# Side-chain edits at an antibody interface with a Halieaceae acyl-CoA thioesterase

The target was an acyl-CoA thioesterase from Halieaceae, possibly a single domain of it: MPAFETTIKPRFYETDGLGHISNTVIPAWFEIGRTEFLQSLAGGPGARRRVWLTASIQIDYVAETFYGSDVSVRVTDVKVGNTSLTLFGELWQDGKLTARGSSVLVHMAGEGGGKAPVPDDIREAIAAQFA

The starting binder was an antibody Fv: VH: EVQLQQSGAELVKPGASVKLSCTASGFTSSVILIHWVKQRPEQGLEWIGRIFPSDGHKKYDPKFQGKATITADTSSNTAYLQLSSLTSEDTAVYYCARNTPMDYWGQGTTLTVSS VL: DIVLTQSQKFMSTSVGDRVSVTCKASQNVGNRLAWYQQKPGQSPKALIYSASNRYSGVPDRFTGSGSGTDFTLTISNVQSEDLAEYFCQQYANGLLTFGGGTKLEIK

This is the structural model for those sequences.
Amino acid sequence: MPAFETTIKPRFYETDGLGHISNTVIPAWFEIGRTEFLQSLAGGPGARRRVWLTASIQIDYVAETFYGSDVSVRVTDVKVGNTSLTLFGELWQDGKLTARGSSVLVHMAGEGGGKAPVPDDIREAIAAQFA
Amino acid sequence: EVQLQQSGAELVKPGASVKLSCTASGFTSSVILIHWVKQRPEQGLEWIGRIFPSDGHKKYDPKFQGKATITADTSSNTAYLQLSSLTSEDTAVYYCARNTPMDYWGQGTTLTVSS
Amino acid sequence: DIVLTQSQKFMSTSVGDRVSVTCKASQNVGNRLAWYQQKPGQSPKALIYSASNRYSGVPDRFTGSGSGTDFTLTISNVQSEDLAEYFCQQYANGLLTFGGGTKLEIK
Repeated sequence: MPAFETTIKPRFYETDGLGHISNTVIPAWFEIGRTEFLQSLAGGPGARRRVWLTASIQIDYVAETFYGSDVSVRVTDVKVGNTSLTLFGELWQDGKLTARGSSVLVHMAGEGGGKAPVPDDIREAIAAQFA
Repeated sequence: EVQLQQSGAELVKPGASVKLSCTASGFTSSVILIHWVKQRPEQGLEWIGRIFPSDGHKKYDPKFQGKATITADTSSNTAYLQLSSLTSEDTAVYYCARNTPMDYWGQGTTLTVSS
Repeated sequence: DIVLTQSQKFMSTSVGDRVSVTCKASQNVGNRLAWYQQKPGQSPKALIYSASNRYSGVPDRFTGSGSGTDFTLTISNVQSEDLAEYFCQQYANGLLTFGGGTKLEIK
């Protein structure tokens, strides 16, 4: 099982006119997945918010994603750096992998600060999530 | 296929230091963290500490502060446990284990401290 | 420190029986409790995480239950290969601790 999973219902305006989900939508769906994952680590809505800057993303388009079926967005792995997290994700539709990606997120100190170490509570939450 | 391979048994004298190793192989996902655990027959399992190999971030049980030093080498997927100022109380089997809770355990390394 | 107490150090049973191994935490650990099996001469093997979830490949006869401070590992239809020592372990606060262990003997 993936460490984190959420479901997205594709919208008609997200298609390329042939019933395929536009490739420019896929990064946004991965962002939904990683945002909800990070929220779950911080104890949910209303918990202390952390500032994460997206430093890079990489996406492999493995198969077409179609309108008409729900898509599972999964966080499958995490690599923890000193001031950054690398999140690995997958999109699944109808039992098939359609996209694979990774994102590098940098933890930022509040109020104009630079990079800051990944907080200990986040490290412990990640360690416990991948059981 | 998947394994945590630990270094071989050690016989050492009191007062010396020793460095034990644990190498991860065959995992399809990132190893998020490595724990070290001590086992003595009458004392059960004792958590020593853990390290995130990706950046070297570590945490120790207070009982092992000053006794144990955990390091890692990400290029070789290897974690190390160094024990200093060895006494007979350090005679034990030492395990490395992956993640929390620990889903994979190494085979263990027997350390004997004897004059 | 969160202390885990396994009140019985030894238990004896027969093949086909049902046995329960208990673990009591000195503080509320929620569901952040794991169970491990260690057969003679072997390293520990993961059985249960989050109090009640079996790892892949663990037989259905192993059942974890409880939350907060009181936890139980139940082995139904005990088999001869279940001869082992069983440990609970908490991971609620980043300073991991283990129970003292319960040795299960099969007659």

The site comprised a strand bearing Asp77 and Val80, a loop at Gly81 and Asn82, and a helix presenting Asp120, Arg123, Glu124, Ile126 and Ala127, with Phe130 just beyond. Binder residues carry the prefix H: (heavy) or L: (light), and target residues carry none. Numbering is sequential along each chain and follows no antibody scheme. All structures and effects on binding came from computational prediction, and none was measured.

## The heavy-chain loops across strand and helix

Round 1 combined H:S30L, H:F52W and H:M102I. H:Ser30 had hydrogen-bonded to Asp77, H:Phe52 had rested against Val80 and Arg123, and H:Met102 had lacked a steady contact. Predicted binding was stronger, and all three edits were carried forward. H:Leu30 bonded to Asp77 through its backbone and lay against Asp77, Lys79 and Phe88, while H:Trp52 added Ala127 and H:Ile102 had no lasting partner. Nearby, H:Ser29 and H:Val31 gained contacts as H:Ile32 and H:Leu33 lost some. The larger side chains probably buried more nonpolar surface, although no edit could be credited alone.

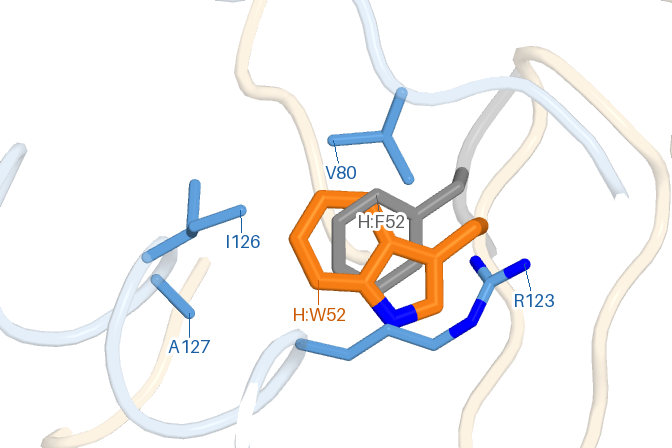
H:F52W, with the old side chain in gray, the new in orange, and target Val80, Arg123, Ile126 and Ala127 in blue. Dashes in these pictures mark polar contacts in a single prediction; the text goes by what most predictions agree on, which may be fewer bonds.

Round 2 introduced H:D55S in CDR-H2, where the aspartate touched Gly81, bonded to the Asn82 backbone and formed a salt bridge with Arg123. Predicted binding was far weaker than for the best design so far. The variant could not be placed reliably, plausibly because a short, neutral serine could not link loop and helix as the carboxylate had.

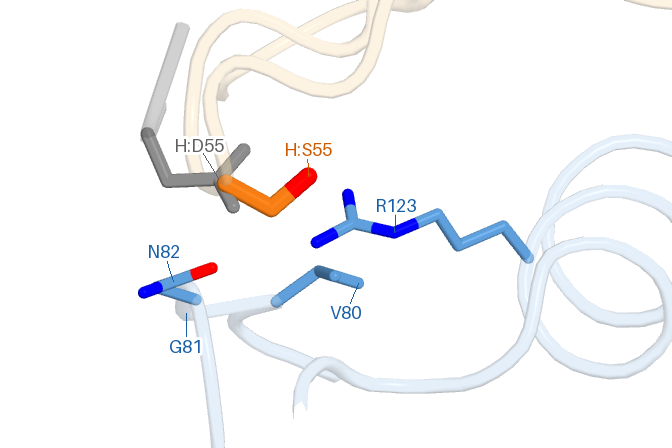
H:D55S laid onto the earlier design's pose, with target Val80, Gly81, Asn82 and Arg123.

In round 3, H:P53I replaced a proline that had no steady contact with the target. The edit strengthened predicted binding and was kept. Isoleucine found no partner either, and H:Asp55 stopped packing against Asn82, so the contacts did not explain the gain. Removing the proline ring may have relaxed the loop.

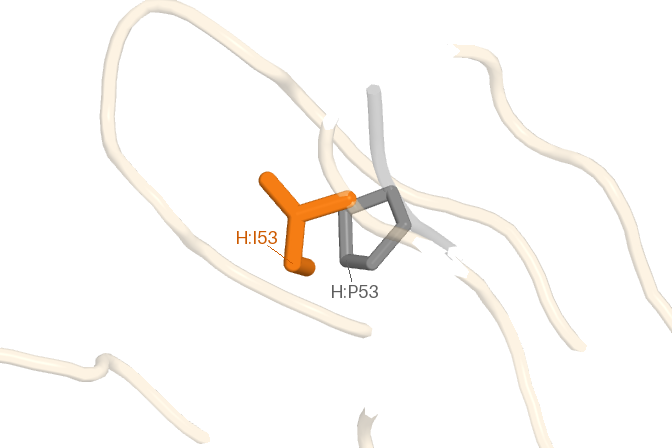
H:P53I, with no target residue close enough to draw.

Round 4 made H:N99V in CDR-H3, at an asparagine that grazed Phe130 and Ala131. Predicted binding was stronger, making this the best design so far. Valine held no steady contact, but H:Arg98 gained a hydrogen bond to the Ala127 backbone and H:Ile102 settled against Ala131. The benefit therefore seemed indirect, arising from how the loop presented these neighbours.

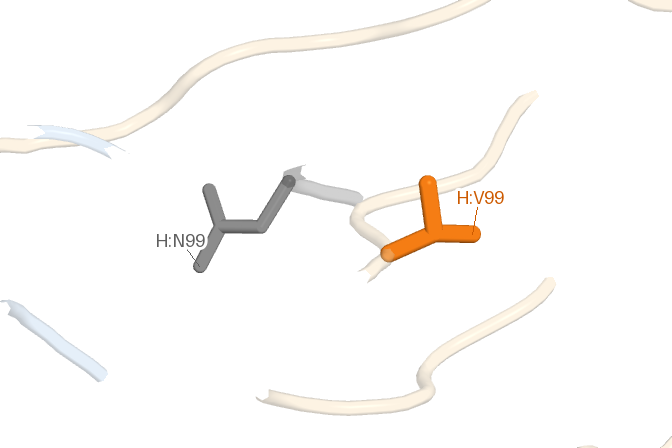
H:N99V, with the old binder laid onto the new pose and no target residue near enough to draw.

Round 5 tested H:W52L at the tryptophan that now spanned Val80, Arg123, Ile126 and Ala127. Much weaker predicted binding followed, and no dependable pose emerged. Leucine, though hydrophobic, probably lacked the broad, flat face needed to cover strand and helix together.

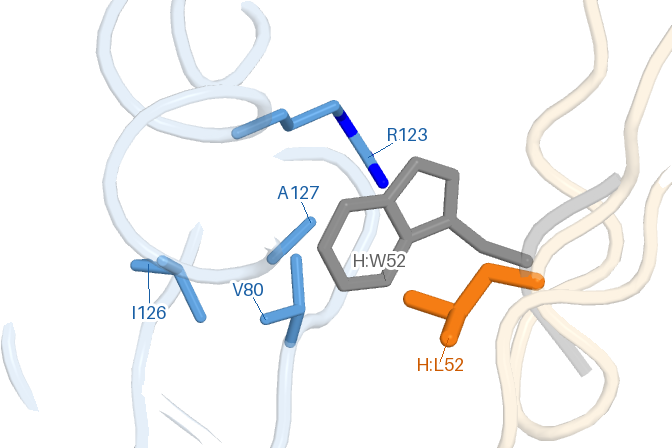
H:W52L laid onto the earlier design's pose, with target Val80, Arg123, Ile126 and Ala127.

In round 6, H:T100N changed a threonine that brushed Ala127 and Ala128. Predicted binding was about the same, and threonine stayed. Asparagine formed no lasting contact, suggesting that the original light touch had contributed little.

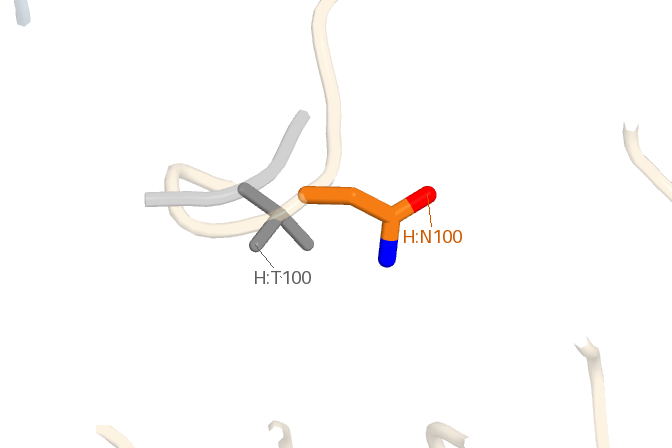
H:T100N, with no target residue within drawing range.

## CDR-H1 and its neighbours along the strand

Round 7 joined H:S29H, H:S54L and H:H57E. H:Ser29 had hydrogen-bonded to Asp77 and H:Ser54 to the Val80 backbone, while H:His57 had bonded to Asp120 and leaned on Arg123. Together the edits made predicted binding far weaker, leaving the pose uncertain. Leucine had no hydroxyl to offer, glutamate may have repelled Asp120, and histidine may have crowded the strand, but these effects could not be separated.

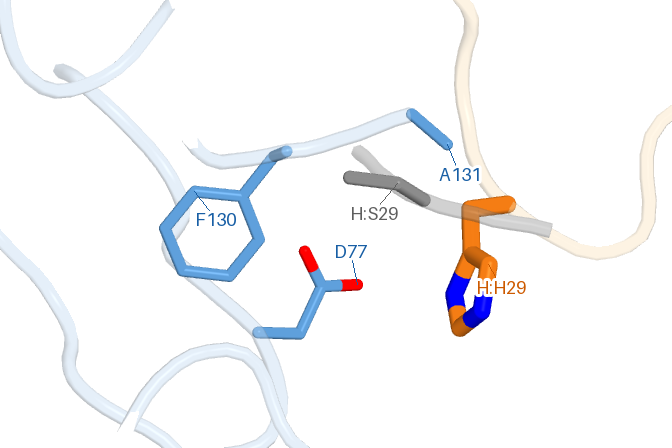
H:S29H laid onto the earlier design's pose, with target Asp77, Phe130 and Ala131.

Round 8 examined H:V31L, at a valine nestled among Val78, Ile126 and Phe130. Predicted binding weakened sharply, and the complex could not be modelled with confidence. This hydrophobic patch apparently fitted the compact, β-branched valine too closely to accept a longer side chain.

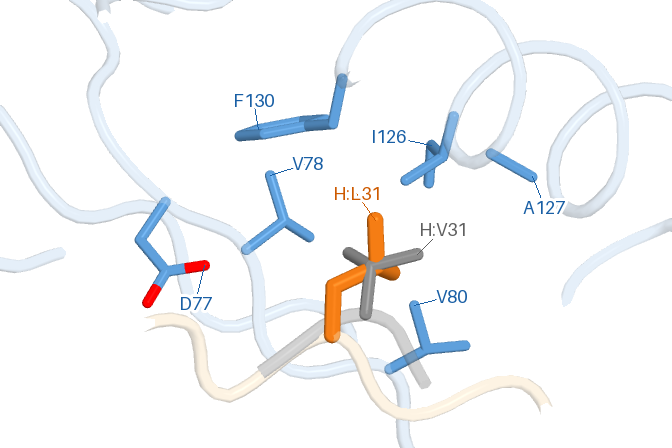
H:V31L, with target Asp77, Val78, Val80, Ile126, Ala127 and Phe130.

In round 9, H:S29R replaced the serine bonded to Asp77. The result was far weaker predicted binding. Arginine lay against Asp77 and Phe130 and bonded to the Met1 backbone, while H:Arg98 lost a hydrogen bond to the Phe130 backbone. Despite the opposite charges, no salt bridge with Asp77 appeared, probably because arginine overshot a partner that serine reached directly.

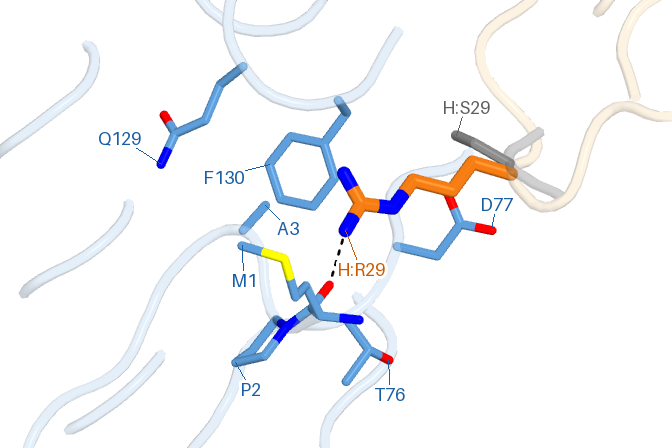
H:S29R, with target residues including Met1, Thr76, Asp77 and Phe130.

Round 10 combined H:L30S, H:W52F and H:I102F. The leucine had covered Asp77, Lys79 and Phe88, the tryptophan had bridged Val80 and the helix, and the isoleucine had touched Ala131. Predicted binding was much weaker. In a shifted pose, H:Ser30 bonded to the Val78 backbone, H:Phe52 met Arg123 and Glu124, and H:Phe102 had no steady partner. H:Val31 left Val78 and Phe130, and H:Ser54 lost its bond to Val80. Smaller side chains at H:30 and H:52 may have loosened the hold on the strand, though the third edit could also have contributed.

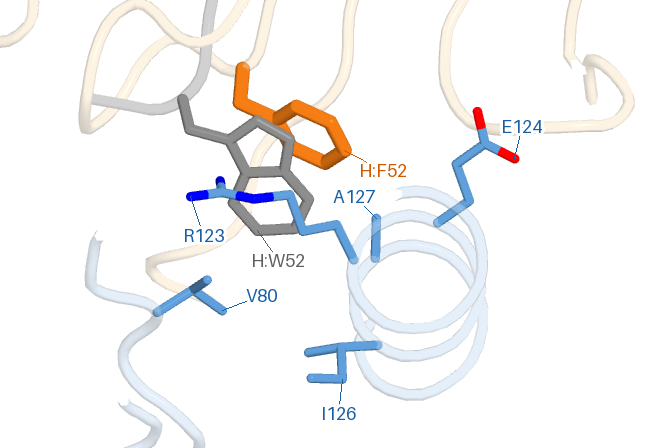
H:W52F, with target Val80, Arg123, Glu124, Ile126 and Ala127.

## The light chain and the flanks of the site

Round 11 made L:R32K at a CDR-L1 arginine without a steady target contact. Predicted binding was essentially unchanged, and the edit was not kept. Lysine likewise engaged nothing, as might be expected of a charge-preserving exchange outside the contact surface.

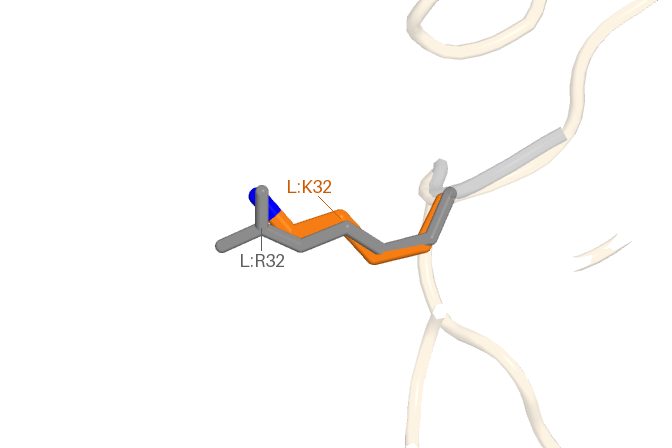
L:R32K, with no target residue close enough to show.

In round 12, H:L30F replaced the leucine lying against Asp77, Lys79 and Phe88. Predicted binding was weaker. Phenylalanine kept those partners and the backbone bond to Asp77, but H:Lys59 lost a salt bridge with Asp120 and H:Arg98 lost its bonds to Ala127 and Phe130. Accommodating the rigid ring may have strained distant contacts.

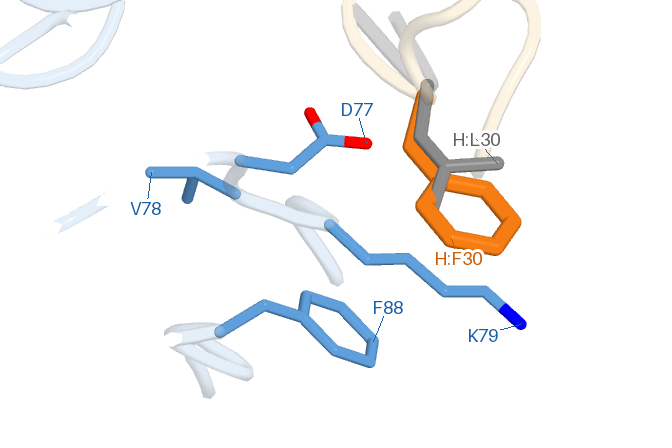
H:L30F, with target Asp77, Val78, Lys79 and Phe88.

Round 13 returned with H:S29Q to the serine that bonded to Asp77. This made predicted binding far weaker. Glutamine touched Asp77 and Phe130 without the hydrogen bond, H:Arg98 lost both bonds to the target backbone, and H:Ile102 left Ala131. A salt bridge from H:Arg50 to Glu124 and a backbone bond between H:Thr100 and Ala128 did not compensate. As with arginine, excess length was the likely problem.

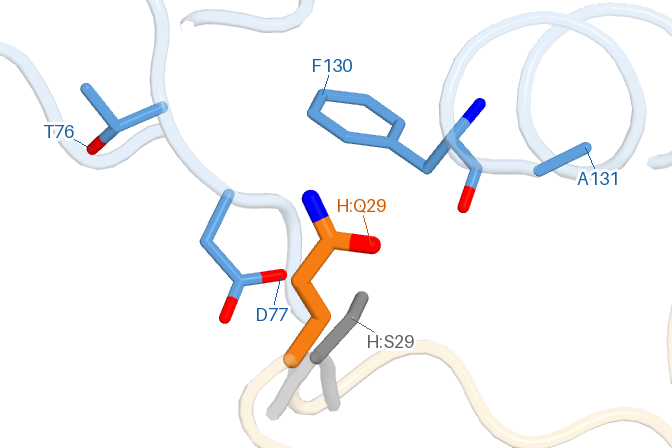
H:S29Q, with target Thr76, Asp77, Phe130 and Ala131.

Round 14 applied H:D55T to the aspartate linking Gly81, Asn82 and Arg123. Predicted binding became much weaker, with no trustworthy placement of the binder. Threonine and serine had thus fared alike, suggesting that a hydroxyl could not stand in for the negative charge beside Arg123.

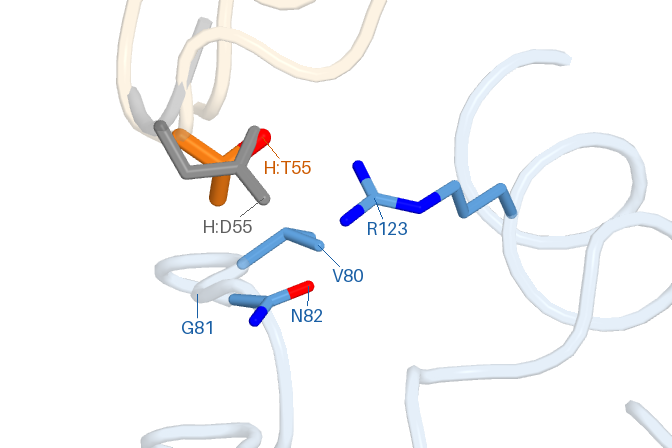
H:D55T laid onto the earlier design's pose, with target Val80, Gly81, Asn82 and Arg123.

In round 15, H:T100I altered the threonine that skimmed Ala127 and Ala128. Predicted binding held about level, and threonine was retained. Isoleucine touched the same alanines just as lightly, so the position seemed too peripheral for polarity to matter.

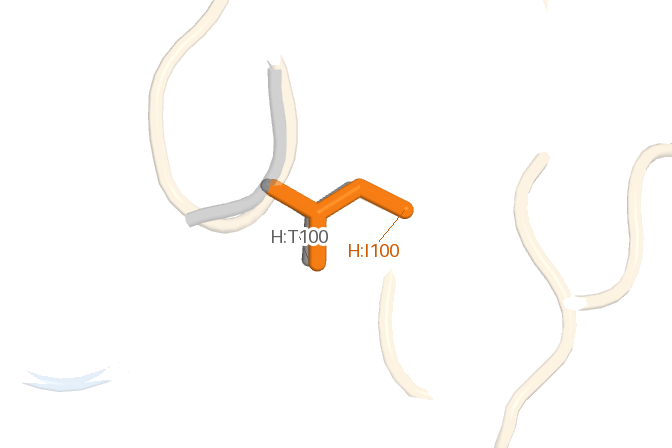
H:T100I, with no target residue near enough to show.

Round 16 introduced L:G94T at a CDR-L3 glycine in faint contact with Glu124. Predicted binding was far weaker. Threonine rested on Glu124, H:Arg50 formed a salt bridge with that residue, and H:Val99 reached Ala131. However, H:Arg98 lost both bonds to the target backbone and H:Pro101 left Ala128. The added side chain, or the loss of glycine's flexibility, may have disturbed the adjacent CDR-H3.

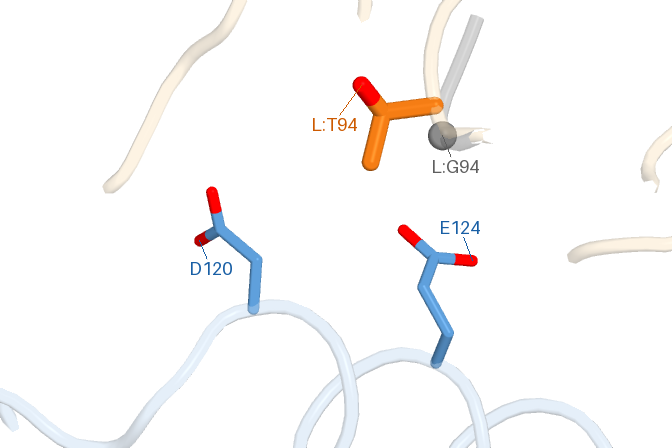
L:G94T, with target Asp120 and Glu124.

Round 17 tested H:T28R at a threonine that only grazed Asp77. There was no appreciable change in predicted binding, and the edit was set aside. Arginine's contact was equally slight, suggesting that the added charge was not positioned to pair with Asp77.

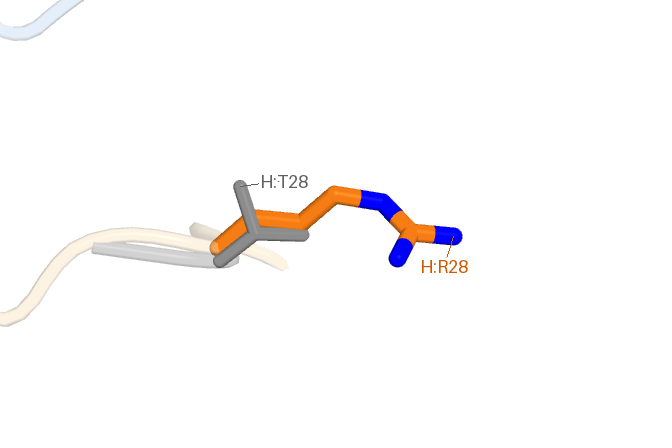
H:T28R, with no target residue close enough to draw.

## The interface as a whole

The best design overall came from round 4 and carried H:S30L, H:F52W, H:P53I, H:N99V and H:M102I. Its modelled interface was confident, and its predicted binding was far stronger than that of the starting Fv.

Its sequence was: VH: EVQLQQSGAELVKPGASVKLSCTASGFTSLVILIHWVKQRPEQGLEWIGRIWISDGHKKYDPKFQGKATITADTSSNTAYLQLSSLTSEDTAVYYCARVTPIDYWGQGTTLTVSS VL: DIVLTQSQKFMSTSVGDRVSVTCKASQNVGNRLAWYQQKPGQSPKALIYSASNRYSGVPDRFTGSGSGTDFTLTISNVQSEDLAEYFCQQYANGLLTFGGGTKLEIK

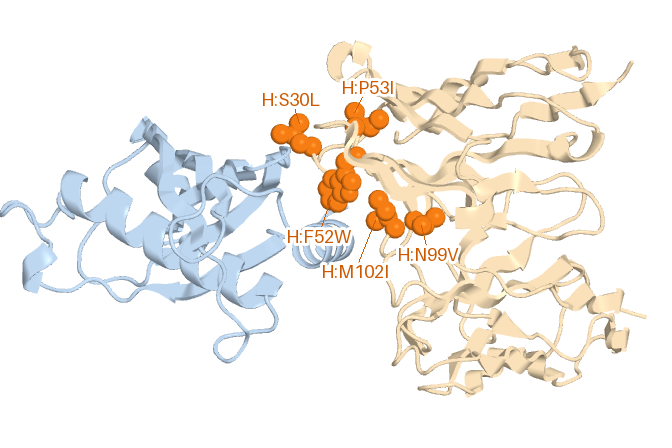
The final complex, with the target in pale blue, the binder in pale orange and side chains that differ from the start as orange spheres.

The predictions favored a closely fitted hydrophobic centre: leucine at H:30 against Lys79 and Phe88, compact valine at H:31 among Val78, Ile126 and Phe130, and tryptophan at H:52 across Val80 and the helix. Around it, they favored a small hydrogen-bond donor at H:29 for Asp77 and a carboxylate at H:55 for Asn82 and Arg123. Isoleucine at H:53 and valine at H:99 appeared to help indirectly.

H:Ser54, H:His57, H:Lys59 and H:Arg98 supplied further polar contacts, and H:Pro101 and H:Ile102 covered Ala128 and Ala131, although none was edited alone. H:28, H:100 and L:32 tolerated the substitutions tried without benefit.

The predictions argued against long side chains at H:29, extra bulk at H:30, H:31 or L:94, a smaller residue at H:52 and a neutral one at H:55. Several weaker variants gained new contacts while losing H:Arg98's hydrogen bonds to the target backbone, so preserving the existing fit appeared more valuable than adding contacts at its edge.